Designing a minibinder against damage-inducible protein DinB

Target, DinB from Deinococci (possibly a single domain of it): MTGVTTVYTTLERFLDHWDGVRMVTLKLLGCFLEADLRRTLWPGSRTVGEMFHHIGAHQFYAARGLFLQQWEPKGTLEESPDADWELHKHLTVYKVETLHHWLEGVQQQTRTWAQEALESRLTDFATDNPWHEGMRGWLLLQHAYQDEVHHRGQLYGLARQMGLLPPDVFAVDHPDYWNERKWK

Starting minibinder, 66 residues: GPMTLAELKALFYKLHAQLYAAIDIMEAGKAPDPEENERYMDRLLEQMETVFDMVEEQKKEDAAAA

Co-folded model of the target and the binder:
Amino acid sequence: MTGVTTVYTTLERFLDHWDGVRMVTLKLLGCFLEADLRRTLWPGSRTVGEMFHHIGAHQFYAARGLFLQQWEPKGTLEESPDADWELHKHLTVYKVETLHHWLEGVQQQTRTWAQEALESRLTDFATDNPWHEGMRGWLLLQHAYQDEVHHRGQLYGLARQMGLLPPDVFAVDHPDYWNERKWK
Amino acid sequence: GPMTLAELKALFYKLHAQLYAAIDIMEAGKAPDPEENERYMDRLLEQMETVFDMVEEQKKEDAAAA
Repeated sequence: MTGVTTVYTTLERFLDHWDGVRMVTLKLLGCFLEADLRRTLWPGSRTVGEMFHHIGAHQFYAARGLFLQQWEPKGTLEESPDADWELHKHLTVYKVETLHHWLEGVQQQTRTWAQEALESRLTDFATDNPWHEGMRGWLLLQHAYQDEVHHRGQLYGLARQMGLLPPDVFAVDHPDYWNERKWK
Repeated sequence: GPMTLAELKALFYKLHAQLYAAIDIMEAGKAPDPEENERYMDRLLEQMETVFDMVEEQKKEDAAAA
């Protein structure tokens, strides 16, 4: 008799979980005013808007590289999905609604690419990745997810210092995320 | 004459550099008039949006001429 259960699951179920995490990230973004997006978290840090953009950009780059094998050097116009990615970024990071829609779009695009991807993209080493050569594909996705949770924690800290009311960390309104029970 | 695409992009990045300088002064507590610095930052963002629209229009004109 076998009944082995693991904390790692299918790509689809991982993405369903990530949708719930992203929902809370978007609620957190909504607690900031547009003028707040220009604030830094500490001297020399990204601004608030740049941090939310970084969360999405990390995921987008990782997912495109992983599922399409399109790895681009950081910080060039040739990296952009359109030729003016860096220019568009500088307008996106100052608008709450634009950041919100962009972050939703990155999550949807990740799922779309994942549905058409070969399984070997996850199990094989992503040897063409200029940032993390030799890392397995599934771990690249996990790092992007973990990076979101990490930076979201930094933003929660700032929001509380500013006297804002950030959402509960587990305020997920996704029907498949919870059964009928709540966290204790 | 009219600005090239490259010149418009350069203008955009110049405005963005000015915005970062204004952010740095504000966050360091060194803005002599913080309310005026906020209005200045708002004006820079409006200018950046205008220049971005000009970049997009110039891209369309360049593509039509190709």

The site on DinB combines a largely nonpolar helical patch, formed by L87, H88, H90, L91 and Y94, with the charged residues R38, E50, D84 and K95 and a loop carrying T40. The binder faces it with two helices: positions 9 to 27 lie on helix 1, and positions 38 to 59 on helix 2. All structures and binding effects described here are predicted rather than measured.

Each variant is made from, and compared with, the baseline, meaning the best design so far.

1. Problem: Binder F12 rests against target L87, H90 and L91, and binder F52 against L87, H88 and L91. What do the replacements F12Y and F52M do together? Solution: Computed binding goes down, and the starting design remains the baseline. The variant cannot be placed reliably on the target, so its contacts offer no explanation and neither replacement can be singled out.

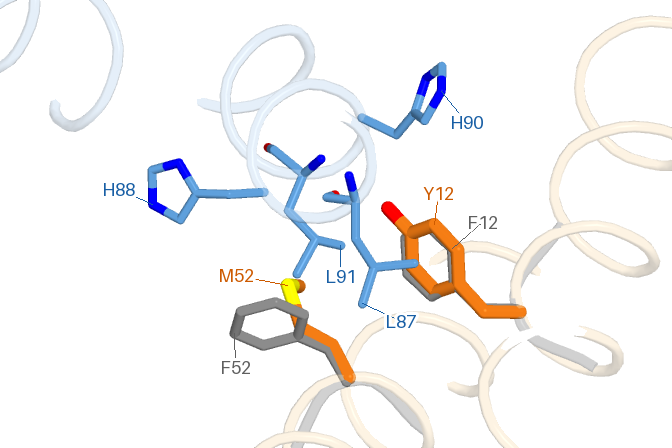
F12Y and F52M laid onto the earlier design's pose, with old side chains gray, new ones orange, and target L87, H88, H90 and L91 blue. Only one of the repeated predictions is pictured each time, with dashes for its possible hydrogen bonds; a bond that most other predictions lack is treated as absent in the text.

2. Problem: Binder I23 lies against target R38, with which binder E38 forms a salt bridge. What follows when I23V and E38D shorten both side chains? Solution: The pair lowers computed binding and is dropped. No dependable bound structure emerges, though shorter side chains might reach the arginine less well.

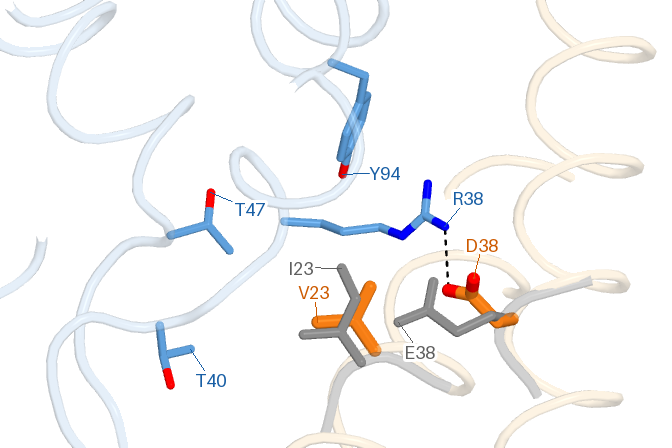
I23V and E38D with target R38, T40, T47 and Y94.

3. Problem: Binder L19 touches target Y94, and binder E27 hydrogen-bonds to target T40. How does a variant with L19N and E27R fare? Solution: Its computed binding falls, so the baseline stands. Its placement is uncertain, but polar asparagine may be a poor substitute for leucine beside an aromatic ring. The arginine could also contribute.

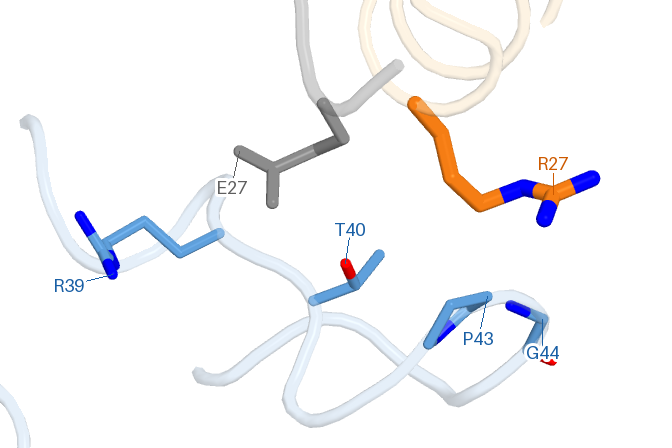
E27R with target R39, T40, P43 and G44.

4. Problem: Binder K59 forms a salt bridge with target D84. What is the effect of K59R, which keeps the positive charge? Solution: Computed binding is about the same, and lysine stays. R59 only grazes target D82, A83 and D84, while binder H16 loses its hydrogen bond to target Y94. This suggests that neither original interaction is decisive.

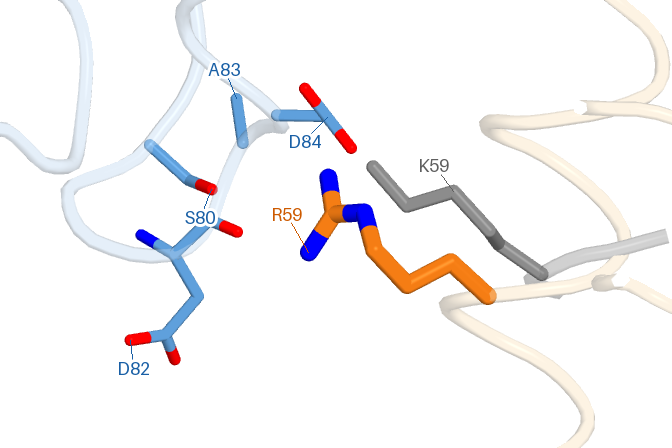
K59R with target S80, D82, A83 and D84.

5. Problem: L19H puts an imidazole ring where the binder's leucine meets target Y94. Which way does computed binding move? Solution: It goes down, and leucine is retained. There is no trustworthy model of the new contacts, but histidine's polarity or rigid shape may suit this spot less than an aliphatic chain does.

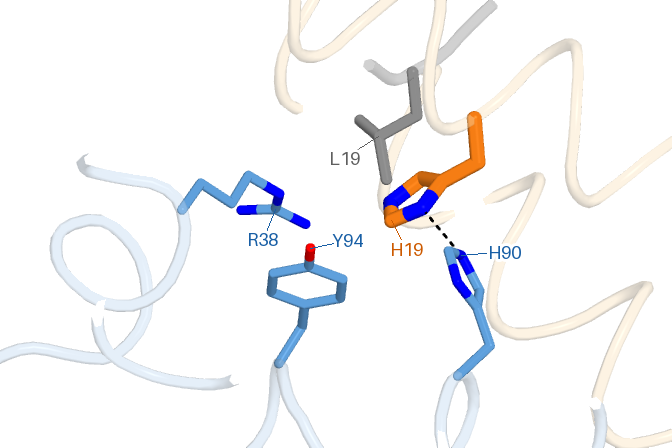
L19H with target R38, H90 and Y94.

6. Problem: E27S exchanges the binder glutamate that hydrogen-bonds to target T40 for a small, neutral side chain. What happens? Solution: Computed binding goes up, and E27S enters the baseline. S27 sits against T40 and binder I23 gains contact with target T47, although binder H16 loses its hydrogen bond to target Y94. A smaller residue may let helix 1 settle more comfortably against the loop.

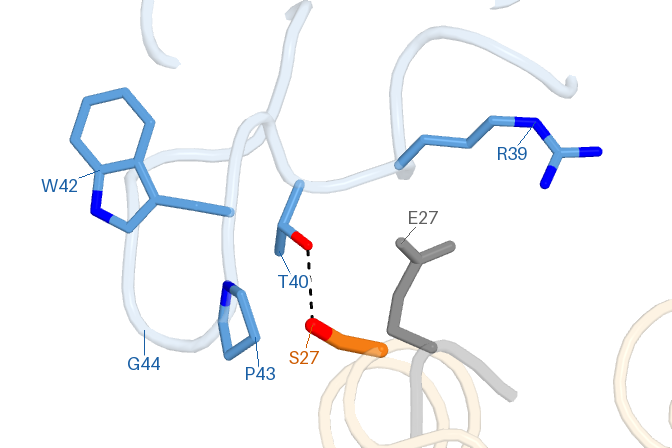
E27S with target R39, T40, W42, P43 and G44.

7. Problem: Binder F12 contacts target L87, H90 and L91, while binder I23 now touches target R38, T47 and Y94. What comes of combining F12Y and I23V? Solution: Computed binding drops sharply, and neither is kept. The binding geometry is unresolved. Both variants containing I23V have lost ground, which hints that isoleucine's extra carbon matters, but neither isolates it.

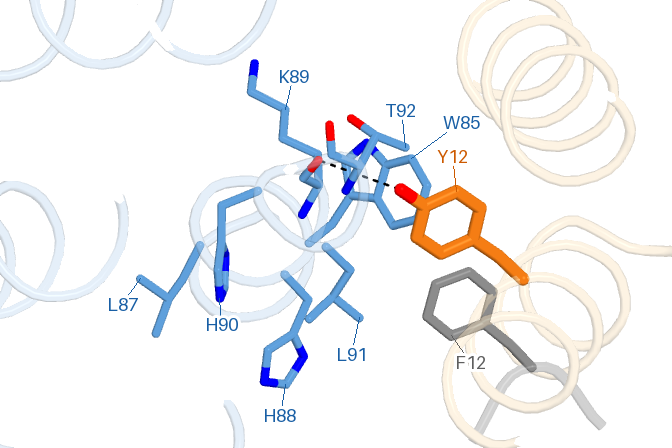
F12Y with target residues including L87, H88, H90 and L91.

8. Problem: Binder Y20 hydrogen-bonds to target E50, and binder L45 leans on target Y94. How do Y20R and L45I affect the design? Solution: They raise computed binding, and both are carried forward. R20 forms a salt bridge with E50, I45 still meets Y94, and binder M48 gains contact with target H90. The new charge pair is a plausible cause, though altered packing from I45 may share the credit.

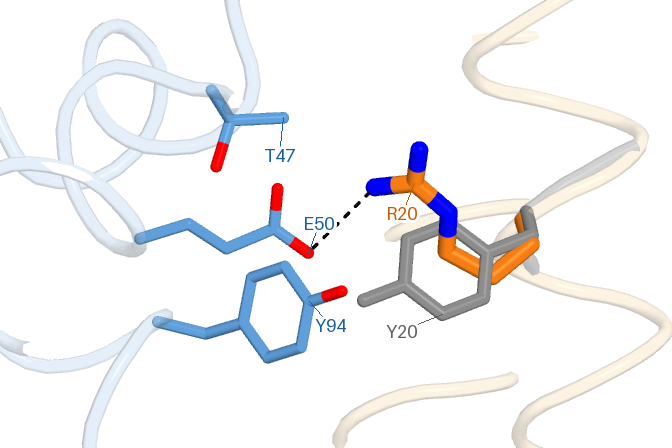
Y20R with target T47, E50 and Y94.

9. Problem: In this baseline, binder S27 hydrogen-bonds to target T40, and binder D42 makes a salt bridge with target R38. What do S27A and D42E do? Solution: Computed binding declines, so both are discarded. A27 touches T40 but has no hydroxyl to bond with it, while E42 preserves the salt bridge. The missing hydrogen bond may be responsible, although the more flexible glutamate could carry its own cost.

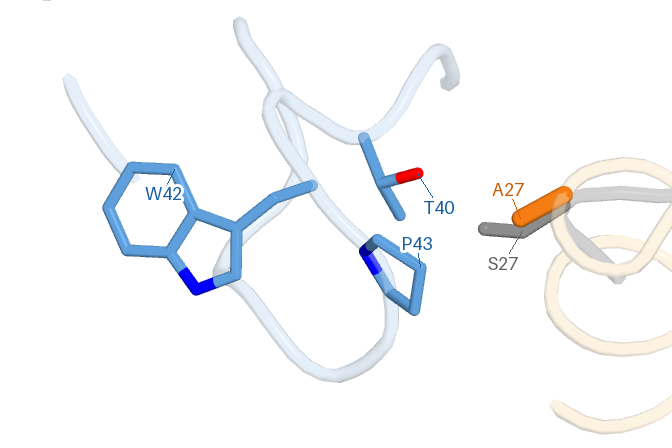
S27A with target T40, W42 and P43.

10. Problem: Binder F12 lies on target L87, H90 and L91, and binder E49 pairs with the charge of target K95. What results from F12Y with E49Q? Solution: Computed binding holds roughly level, leaving the baseline as it is. Y12 touches L87 and H90 and hydrogen-bonds to the backbone of L87 and L91. Q49 touches L91 and hydrogen-bonds to K95. Tyrosine thus seems tolerable in this setting, unless opposing effects cancel.

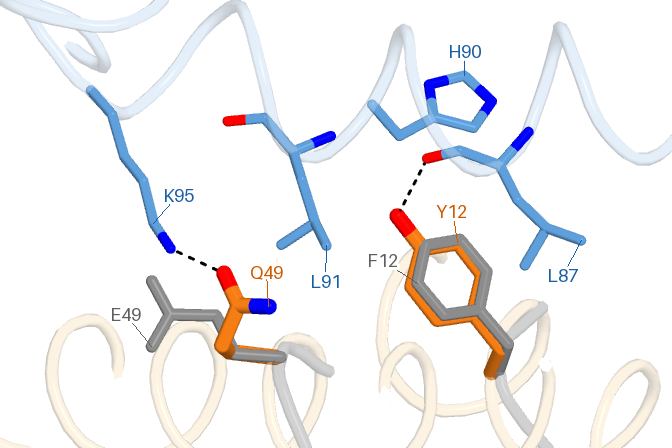
F12Y and E49Q with target L87, H90, L91 and K95.

11. Problem: Binder H16 hydrogen-bonds to target H90, and binder F52 covers target L87, H88 and L91. What if H16N and F52V remove both rings? Solution: There is little change in computed binding, and the pair is not adopted. N16 merely brushes target H90 and Y94, V52 keeps the phenylalanine's partners, and binder M48 loses contact with H90. Neither ring appears essential.

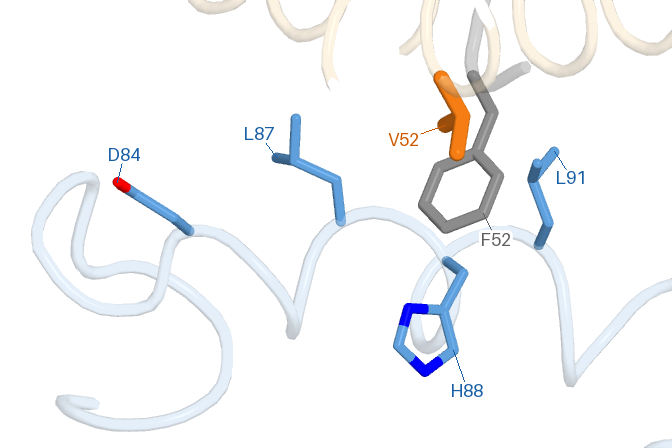
F52V with target D84, L87, H88 and L91.

12. Problem: Binder I23 touches target R38, T47 and Y94, and binder M41 also lies along R38. How does the design respond to I23N and M41D? Solution: Computed binding goes down steeply, and the baseline is unchanged. N23 retains only R38. D41 gains a salt bridge to that arginine, but binder E38 loses its own, and other contacts rearrange. Nonpolar packing around R38 may be worth more than another acidic partner for it.

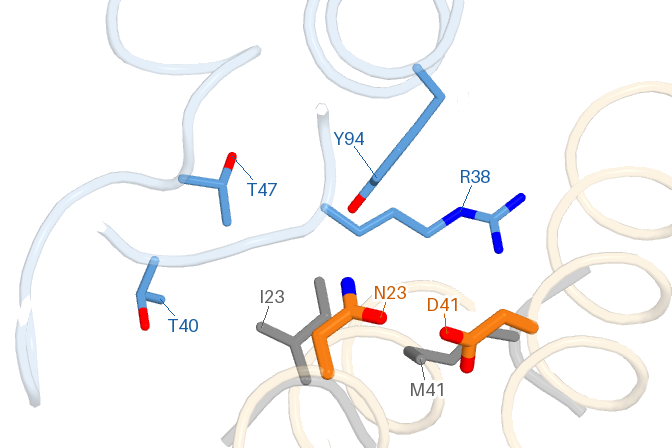
I23N and M41D with target R38, T40, T47 and Y94.

13. Problem: Binder S27 hydrogen-bonds to target T40, and binder D42 pairs with target R38. What is the outcome of S27L with D42E? Solution: A large fall in computed binding rules the pair out. L27 touches T40 without a hydrogen bond, and E42 finds no stable partner. Binder H16 also loses its bond to target H90, and binder I23 its contact with target T47. Leucine's bulk may displace helix 1, since D42E alongside alanine costs less.

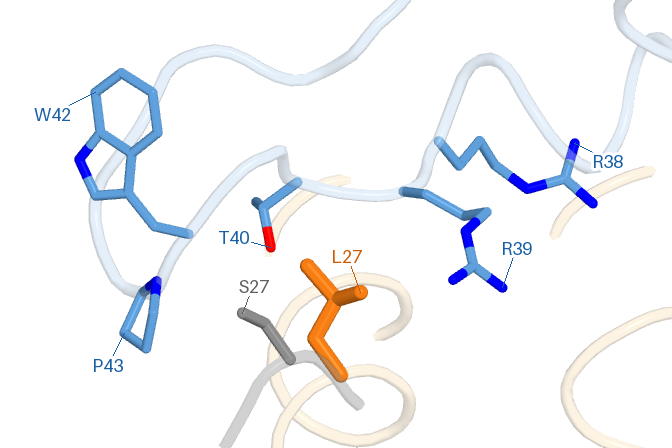
S27L with target R38, R39, T40, W42 and P43.

14. Problem: Binder L19 sits next to the ring of target Y94. What does the larger, aromatic side chain of L19W do? Solution: It sends computed binding far down and is rejected. No bound arrangement is predicted with confidence, so crowding by the rigid indole is only a possible explanation.

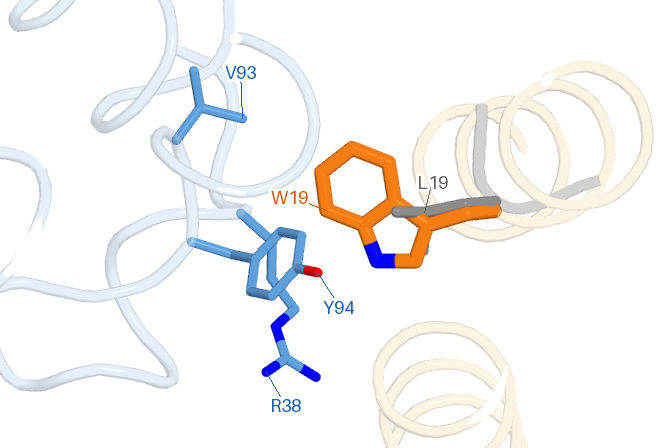
L19W with target R38, V93 and Y94.

15. Problem: Binder F12 meets target L87, H90 and L91, and binder L19 meets target Y94. How do F12I and L19M fare together? Solution: Computed binding goes up sharply, and both join the baseline. M19 reaches target R38 as well as Y94. I12 keeps L87 and H90 but not L91, and binder K9 loses its salt bridge to target D84. Methionine's slender, flexible chain may fit where rings do not, though its effect cannot be separated from that of I12.

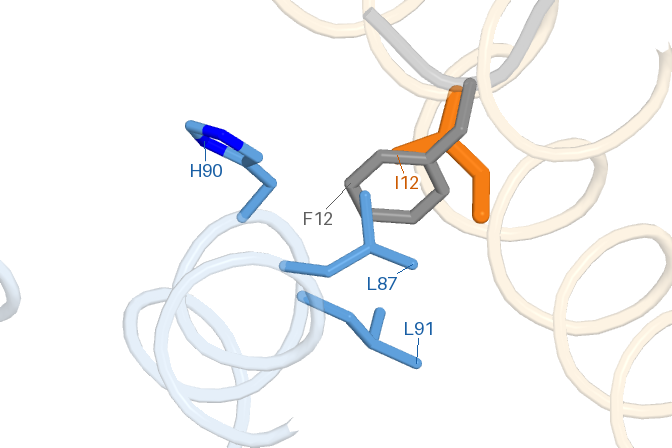
F12I with target L87, H90 and L91.

16. Problem: Binder M19 contacts target R38 and Y94. What happens when M19A shortens it to a methyl group? Solution: Computed binding falls a long way, so methionine stays. A19 scarcely reaches Y94 and no longer meets R38. Binder M48 shifts from target L91 to Y94, and binder R20 gains a hydrogen bond to the backbone of target S45. These adjustments apparently cannot make up for the lost packing.

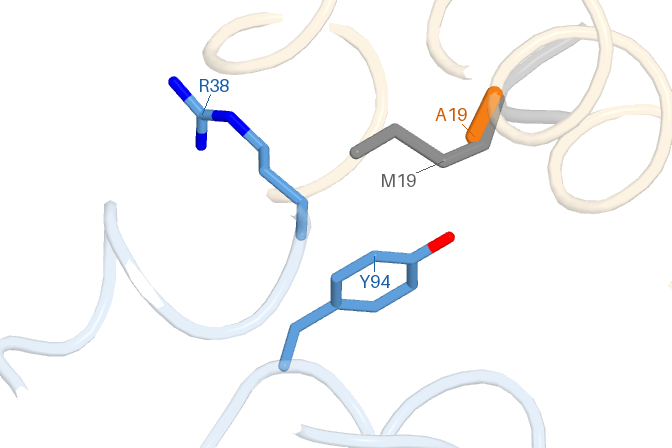
M19A with target R38 and Y94.

The best design overall is variant 15, which carries F12I, L19M, Y20R, E27S and L45I. Its computed binding is far above that of the starting design, and its interface is predicted with confidence.

Final sequence: GPMTLAELKALIYKLHAQMRAAIDIMSAGKAPDPEENERYMDRLIEQMETVFDMVEEQKKEDAAAA

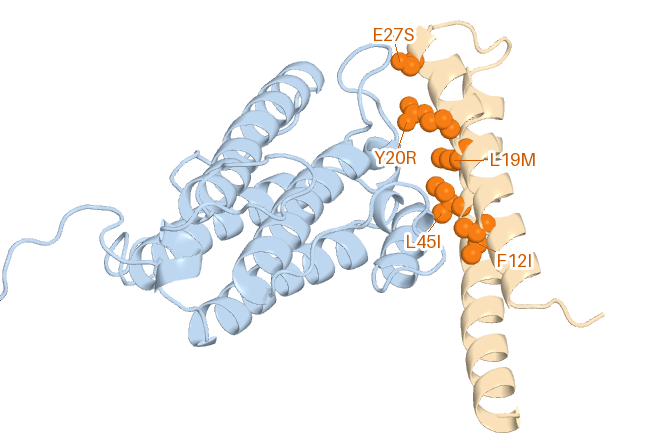
The whole final complex, with the target pale blue, the binder pale orange, and side chains that differ from the start shown as orange spheres.

Against this target, the predictions favor nonpolar packing around target R38 and Y94, supplied by binder M19, I23, M41 and I45. The evidence is clearest at binder position 19, which appears to need a long, flexible, nonpolar side chain. Beside target T40 they favor a small hydroxyl-bearing residue, serine, at binder position 27. Opposite target E50 they favor arginine at position 20, although it is tested only alongside L45I.

Binder I12, Y13, H16, M48 and F52 cover the target patch from L87 to L91, where positions 12, 16 and 52 seem to allow some variation. Binder E38 and D42 complement the charge of target R38, while the salt bridges from binder E49 and K59 look less critical.

The predictions argue against alanine, histidine or tryptophan at binder position 19. On the less certain evidence of paired replacements, they also disfavor asparagine there, bulky residues at 27, shorter or polar residues at 23, and adding or resizing acidic side chains around target R38.